Designing a minibinder against ClpS

The target is the ATP-dependent Clp protease adaptor ClpS from a Planctomycetota bacterium.

Target sequence (possibly a single domain of the protein): MSNASASAVVEEVTQEKEPGKKPKRQPRYHVILWDDPEHTYDYVIRMMKELFHMTDTAGRKLAEQVDKTGRAICLTTTMELAELKRDQIKAYGADPMSMKSKGSMYASIEQAP

Starting binder sequence: QPTDTLHTDEQMEEMKTLQDTYKELMANPEDVPAIEAVQEQITELGTEIDKAAQEAAEAEAAQ

The predicted pose of the binder on its target:
């Protein structure tokens, strides 16, 4: 059963240092999952495992944090990946090809400090 | 910021192209294979950028 998409690639090569082409700093973004009384812990745990590759234990801990505090940070990453993950959460509980679904939880992104 | 990512010029350009493509596809999301391909490409590039930042931090700590 394959459920991995490339997030597990391990590279031994370090980034090359180029004298005239220095990497540019970009801010990181948190992907935030907001509490929703219409979704179960199992729903949240499954979503965290599928979209963020969390263990069952990590997904349950995140679900507990969302329930306890109203929100939790799922991932901190580049803006573009954060936006993608936010969109994936917002589409998770709905048919991704149907704009009429009401089954998804709310997510947002927020620039990390 | 200490937690900022580091992008090469090539990575920045590639990510912008992928993001533009993704937004265009999602404006009318009928082409599911293309949407899935671009999502995978964004994930791979974002993961690569994050991994490089983590490796740089680990190398600095290890001296």
């Amino acid at each position: 059963m394959s459920n991995a998409s490339a997030s597990a690639v391990v590279e031994e090569v370090t980034q090359e240092k180029e004298p005239g082409k220095k990497p540019k700093r970009q801010p990181r973004y948190h992907v935030i999952l907001w509490d929703d009384p219409e979704h179960t812990y199992d729903y949240v745990i499954r979503m965290m495992k599928e979209l963020f590759h969390m263990t069952d234990t990590a997904g349950r801990k995140l679900a507990e944090q969302v329930d306890k505090t109203g929100r939790a940070i799922c991932l901190t990453t580049t803006m573009e990946l954060a936006e993608l993950k936010r969109d994936q959460i917002k589409a998770y509980g709905a048919d991704p090809m149907s704009m009429k679904s009401k089954g998804s939880m709310y997510a947002s992104i927020e620039q990390a400090p | 910021q200490p937690t900022d990512t580091l992008h090469t010029d090539e990575q920045m350009e590639e990510m912008k192209t992928l993001q533009d493509t993704y937004k265009e596809l999602m404006a009318n999301p009928e082409d599911v294979p293309a949407i899935e391909a671009v999502q995978e490409q964004i994930t791979e590039l974002g993961t690569e950028i994050d991994k490089a930042a983590q490796e740089a931090a680990e190398a600095e700590a290890a001296q």

Every structure and binding outcome described here is a computer prediction, and none comes from a laboratory measurement.

1. The starting design is the first parent, the design against which a candidate is compared. The edit p.Thr8Ile falls in the binder loop just before the first helix, where threonine only grazes the target's Pro23. The candidate is predicted to bind worse and is set aside. It has no reliable placement on the target, so its contacts cannot be read. Threonine's hydroxyl can cap the start of a helix, and losing that ability is one possible cost of isoleucine.

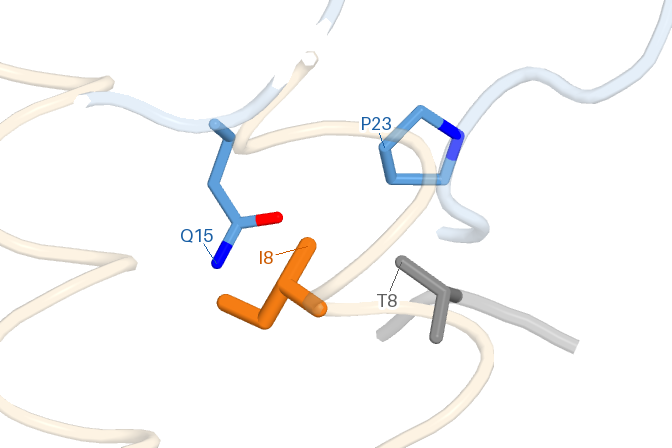
The p.Thr8Ile candidate is overlaid on the parent's pose near target Gln15 and Pro23, with the old side chain in gray, the new one in orange and target residues in blue. The close-ups each come from a single predicted structure, whose polar contacts are dashed; the text goes by what most predictions agree on, which may be fewer bonds.

2. The edit p.Met12Lys changes a methionine in the binder's first helix that rests against target Lys24. Predicted binding is weaker, and the parent stays. The new lysine makes only glancing contact with target Gln26 and Glu80, and binder Tyr22 loses its hydrogen bond to target Asp87. A positive charge may be unwelcome so close to Lys24, especially as it forms no salt bridge with Glu80 in return.

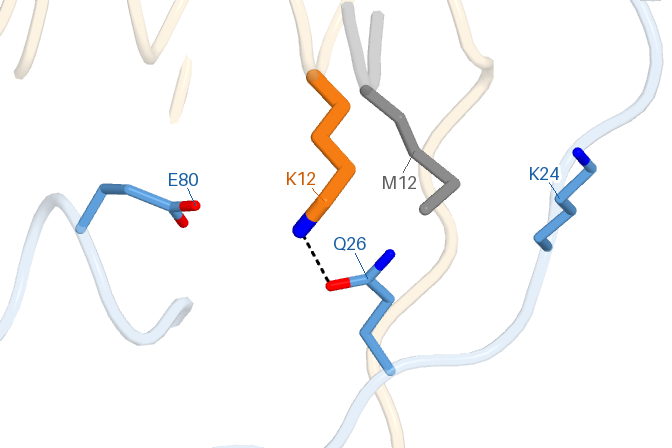
The p.Met12Lys edit is shown with target Lys24, Gln26 and Glu80.

3. In the binder's N-terminal loop, p.Asp4Lys reverses the charge of a residue lying against target Arg25 and Gln26. The calculation finds little difference, and the edit is not kept. Lysine touches the same residues. Elsewhere, binder Gln39 gains a hydrogen bond to target Gln88, while the bonds from binder Gln1 to Arg25 and from Tyr22 to Asp87 disappear. Charge seems to matter little at position 4, and the Tyr22 bond can evidently go without a net penalty.

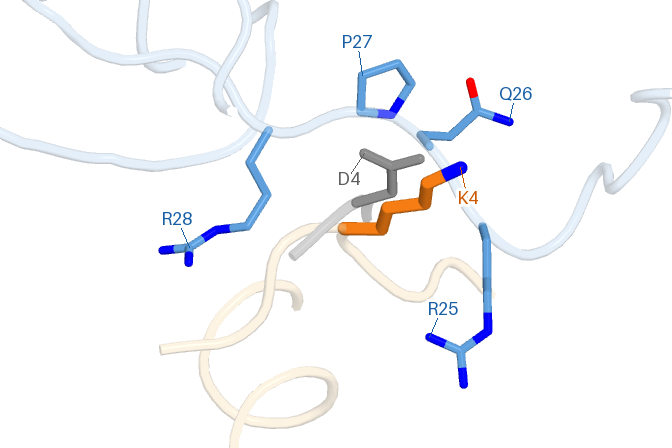
The p.Asp4Lys edit is shown beside target Arg25, Gln26, Pro27 and Arg28.

4. The candidate p.Leu6Glu + p.Pro29Met alters the binder's short strand, where Leu6 nestles against target Pro23 and Arg25, and the loop between its helices, where Pro29 has no lasting contact with the target. It is strongly disfavored by the calculation and is dropped. No dependable bound arrangement emerges. Glutamate may be a poor substitute for leucine against a proline ring and the hydrocarbon part of arginine, or removing Pro29 may loosen the turn. The two effects cannot be separated.

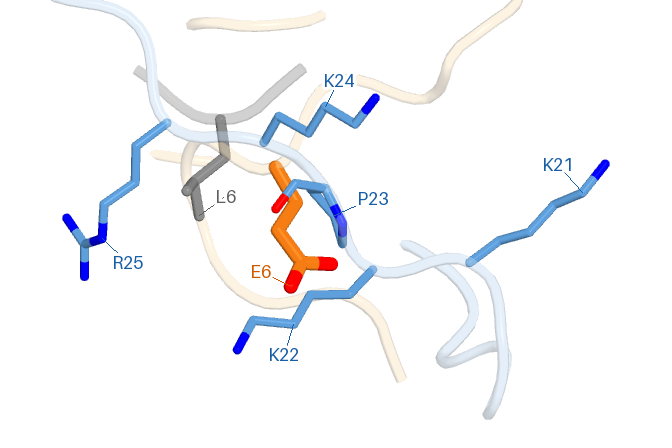
The p.Leu6Glu edit, with the candidate overlaid on the parent's pose, is shown along target Lys21 to Arg25.

5. Next comes p.Glu30Asn + p.Ile42Val. Binder Glu30 is a loop residue with no consistent target partner, whereas Ile42, in the second helix, sits against target Glu80, Leu81 and Leu84. This candidate is predicted to bind worse, so neither edit is retained. Its position on the target is uncertain. Valine is one carbon shorter and might leave a gap beside the target's leucines, although the loop edit could also be responsible.

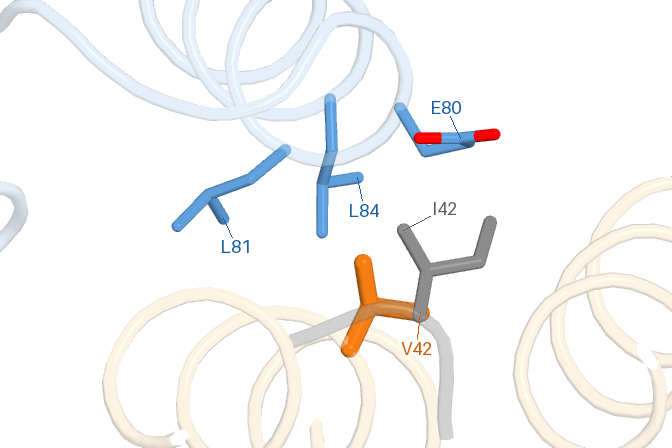
The p.Ile42Val edit is shown with target Glu80, Leu81 and Leu84.

6. The pair p.Lys51Val + p.Ala52Asn lies farther along the binder's second helix, where neither original residue keeps contact with the target. Predicted binding is weaker, and the pair is discarded. The model cannot place this candidate with confidence, and contacts offer no explanation. Valine and asparagine both suit a helix less well than the residues they replace, so the cost may lie in the binder's own fold.

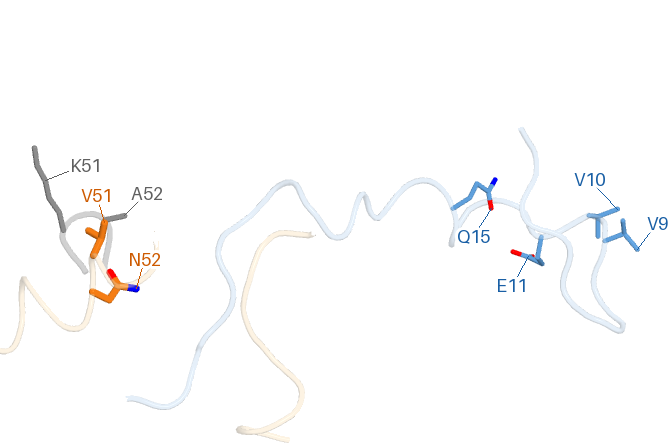
The p.Lys51Val + p.Ala52Asn edits are shown with target Val9, Val10, Glu11 and Gln15.

7. The edit p.Thr43Ile replaces a threonine in the binder's second helix that touches target Leu81. It is disfavored by the calculation, and the starting design remains the parent. No trustworthy pose is available to show why. A hydrophobic residue beside a leucine looks reasonable on general grounds, but this site may prefer something smaller or more polar.

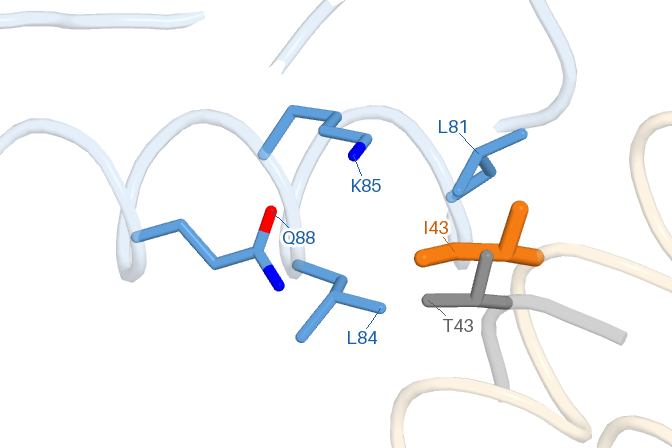
The p.Thr43Ile edit is shown with target Leu81, Leu84, Lys85 and Gln88.

8. With p.Met12Phe, an aromatic ring replaces the binder methionine that leans on target Lys24. Predicted binding is essentially unchanged, and the edit is not adopted. Phenylalanine makes no persistent contact with the target. The methionine's contact therefore seems dispensable, which suggests that the penalty in candidate 2 comes more from adding lysine than from removing methionine.

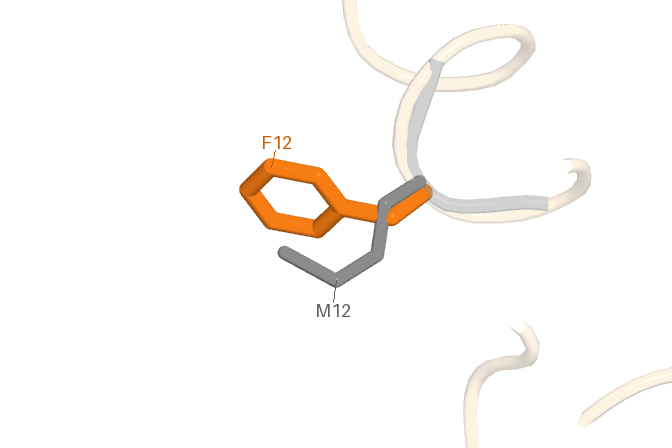
The p.Met12Phe edit is shown with the parent overlaid on the new pose, and no target residue is near enough to appear.

9. The edit p.Asp4Asn removes the charge from the binder loop residue next to target Arg25 and Gln26 while preserving its shape. The candidate is predicted to bind about as well as the parent, which stays. Asparagine keeps the same neighbors. As in candidate 3, binder Gln39 gains its bond to Gln88, and Gln1 and Tyr22 lose theirs; binder Gln19 also stops resting against target Glu80. Negative, positive and neutral residues all appear acceptable at position 4.

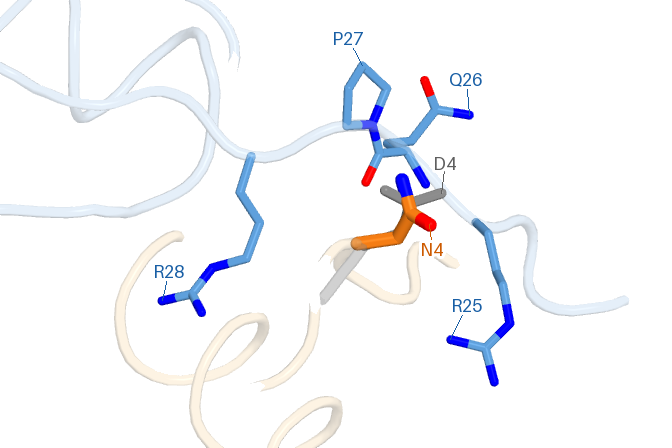
The p.Asp4Asn edit is shown beside target Arg25, Gln26, Pro27 and Arg28.

10. The candidate p.Asp4Tyr + p.Gln19Trp introduces two aromatic residues. Binder Asp4 lies against target Arg25 and Gln26, while Gln19, in the first helix, touches target Glu80 and hydrogen-bonds to Glu83. Predicted binding is stronger, and this candidate becomes the parent. Tyr4 rests on Arg25, and Trp19 lies across Glu80 and Glu83 without the old hydrogen bond. Binder Pro2 now touches target Arg28 and makes a backbone hydrogen bond to it, while the bonds from Gln1 to Arg25 and from the Thr5 side chain to the Gln26 backbone are lost. Broad rings can cover the hydrocarbon portions of long charged side chains, which may explain the gain, but neither edit can be credited separately.

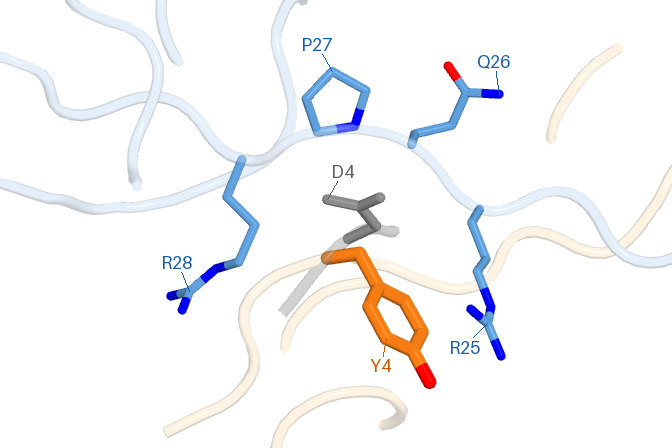
The p.Asp4Tyr edit is shown beside target Arg25, Gln26, Pro27 and Arg28.

11. On this new parent, p.Thr5Asp changes a binder strand residue that pairs backbone to backbone with target Gln26 and touches Arg28 and Thr78. The calculation rates the two designs about equally, so threonine stays. Aspartate preserves the pairing and the Arg28 contact, and adds a salt bridge to Arg28 and a hydrogen bond to the backbone of Thr78. These bonds may only repay the cost of drawing a charged group out of water.

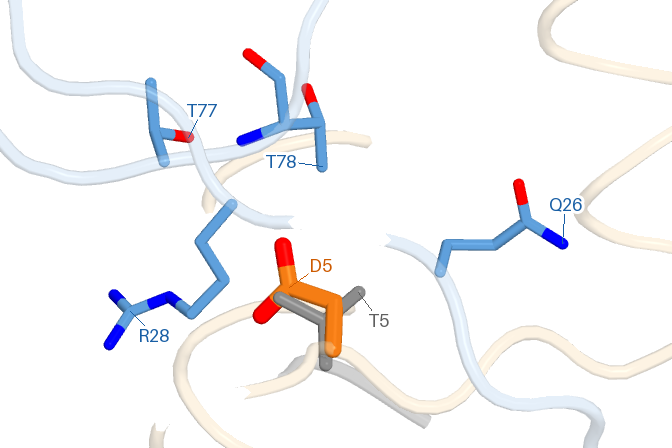
The p.Thr5Asp edit is shown with target Gln26, Arg28, Thr77 and Thr78.

12. The edit p.Thr43Ile is now made in the parent carrying Tyr4 and Trp19, where binder Thr43 still touches target Leu81. The candidate is predicted to bind worse and is not kept. This time the contacts can be read: isoleucine reaches target Leu84 and Lys85 as well as Leu81. Touching more of the target brings no benefit, perhaps because the extra bulk disturbs how the helices sit together.

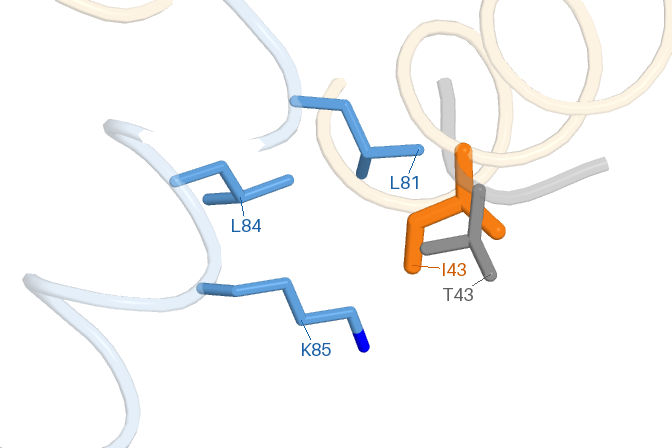
The p.Thr43Ile edit is shown with target Leu81, Leu84 and Lys85.

13. Near the binder's N terminus, p.Pro2Met replaces a loop proline that lies against target Arg28 and bonds to it through the backbone. Predicted binding stays about level, and the parent is retained. Methionine keeps the hydrogen bond but gives up the side-chain contact, while binder Thr5 settles against target Gln26. The proline ring appears to be optional.

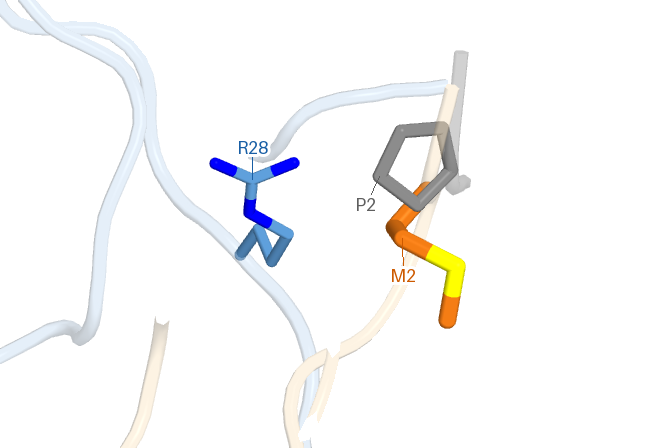
The p.Pro2Met edit is shown with target Arg28.

14. The candidate p.Tyr4Lys + p.Asp50Tyr changes the binder loop tyrosine resting on target Arg25 and a second-helix aspartate that touches and hydrogen-bonds to target Thr77. It is predicted to bind much worse and is dropped. The model finds no convincing pose. Lysine at position 4 is tolerated in candidate 3, so suspicion falls on Tyr50, which may crowd Thr77 and disrupt the hydrogen bond. That comparison involves a different parent, however, and losing Tyr4 may also count.

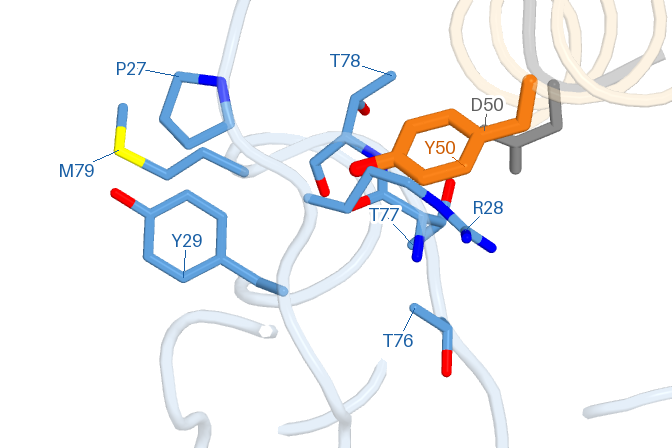
The p.Asp50Tyr edit, with the candidate overlaid on the parent's pose, is shown near target Pro27 to Tyr29 and Thr76 to Met79.

15. In the binder's strand, p.His7Met replaces a histidine whose backbone pairs with target Lys24 and whose side chain lies against Gln26. The candidate is strongly favored by the calculation and becomes the parent. Methionine keeps both interactions, and binder Pro2 loses its side-chain contact with target Arg28, so the contacts alone do not explain the large gain. A flexible, nonpolar chain may fit against Gln26 more snugly than a polar ring, and be easier to bury.

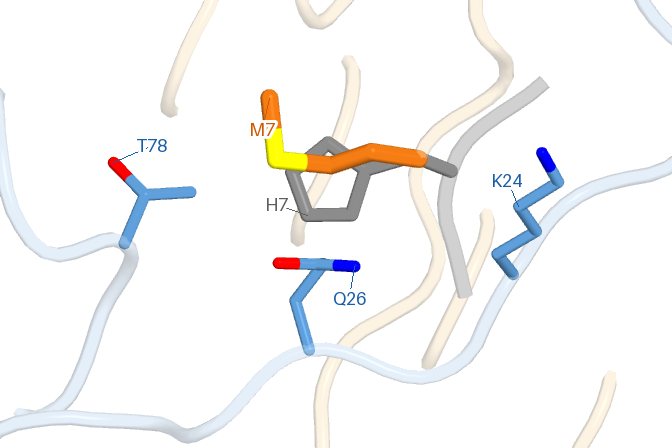
The p.His7Met edit is shown with target Lys24, Gln26 and Thr78.

16. The edit p.Thr3Glu affects a binder loop residue that only brushes target Arg28 and Pro113. Predicted binding hardly moves, and the edit is not carried forward. Glutamate remains just as peripheral, forming no salt bridge with Arg28. It probably stays largely in water, where its charge has little to offer the interface.

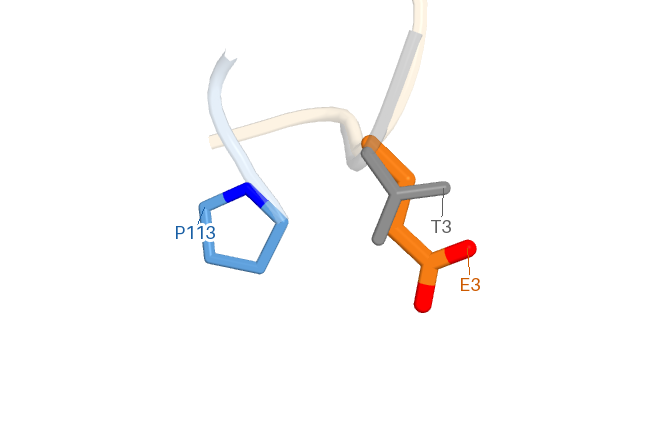
The p.Thr3Glu edit is shown with target Pro113.

17. The candidate p.Met12Leu + p.Thr43Ile edits both binder helices. In this parent, Met12 touches target Gln26, and Thr43 touches Leu81. The pair is disfavored by the calculation, and the parent stands. Leu12 keeps the Gln26 contact, Ile43 extends to Leu84, and binder Ile42 gains contact with target Glu80. Ile43 is the likelier cause, since it weakens predicted binding on its own in candidates 7 and 12, but Leu12 is not tested alone.

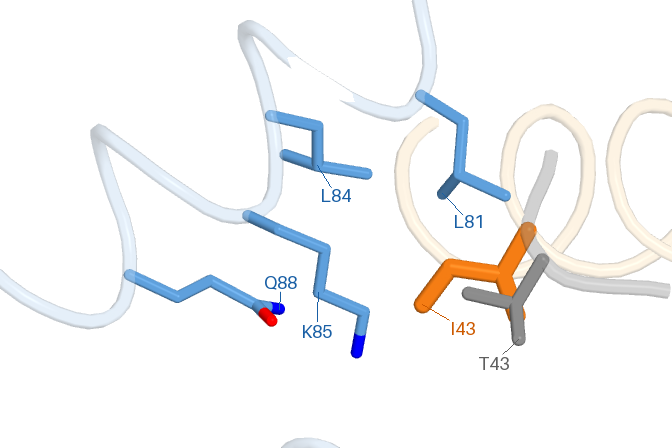
The p.Thr43Ile edit is shown with target Leu81, Leu84, Lys85 and Gln88.

The best design overall is candidate 15, which carries p.Asp4Tyr + p.His7Met + p.Gln19Trp. It is predicted to bind far better than the starting design, and its interface is modelled with confidence.

Final binder sequence: QPTYTLMTDEQMEEMKTLWDTYKELMANPEDVPAIEAVQEQITELGTEIDKAAQEAAEAEAAQ

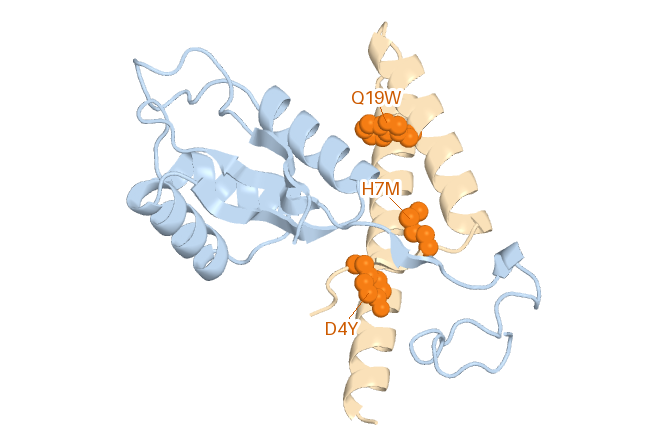
The whole final complex is shown with the target in pale blue, the binder in pale orange and the side chains that differ from the start as orange spheres.

The predictions favor a binder that engages two parts of ClpS. Along target Lys24 to Gln26, binder positions 5 and 7 pair through their backbones. Methionine at 7, lying against Gln26, gives the clearest gain from a single edit. Leu6 and Tyr4 rest against Arg25, to which Tyr4 also hydrogen-bonds, and binder Asp9 forms a salt bridge with Lys24.

On the target helix, the favored design offers mostly nonpolar surface: Met15 against Glu80, Trp19 across Glu80, Glu83 and Leu84, Tyr22 against Leu84, and Ile42 against Leu81 and Leu84. Trp19 is supported only jointly with Tyr4. Small, polar threonine suits position 43 beside Leu81. Nearby, binder Ile49 touches target Thr78, and Asp50 hydrogen-bonds to Thr77.

Binder positions 2, 3 and 5 tolerate the substitutions tried, without predicted gain. The calculations argue against isoleucine at 8 or 43 and lysine at 12. On the less certain evidence of paired edits, they also discourage glutamate at 6, valine at 42, tyrosine at 50, and changes that could unsettle the binder's connecting loop or second helix.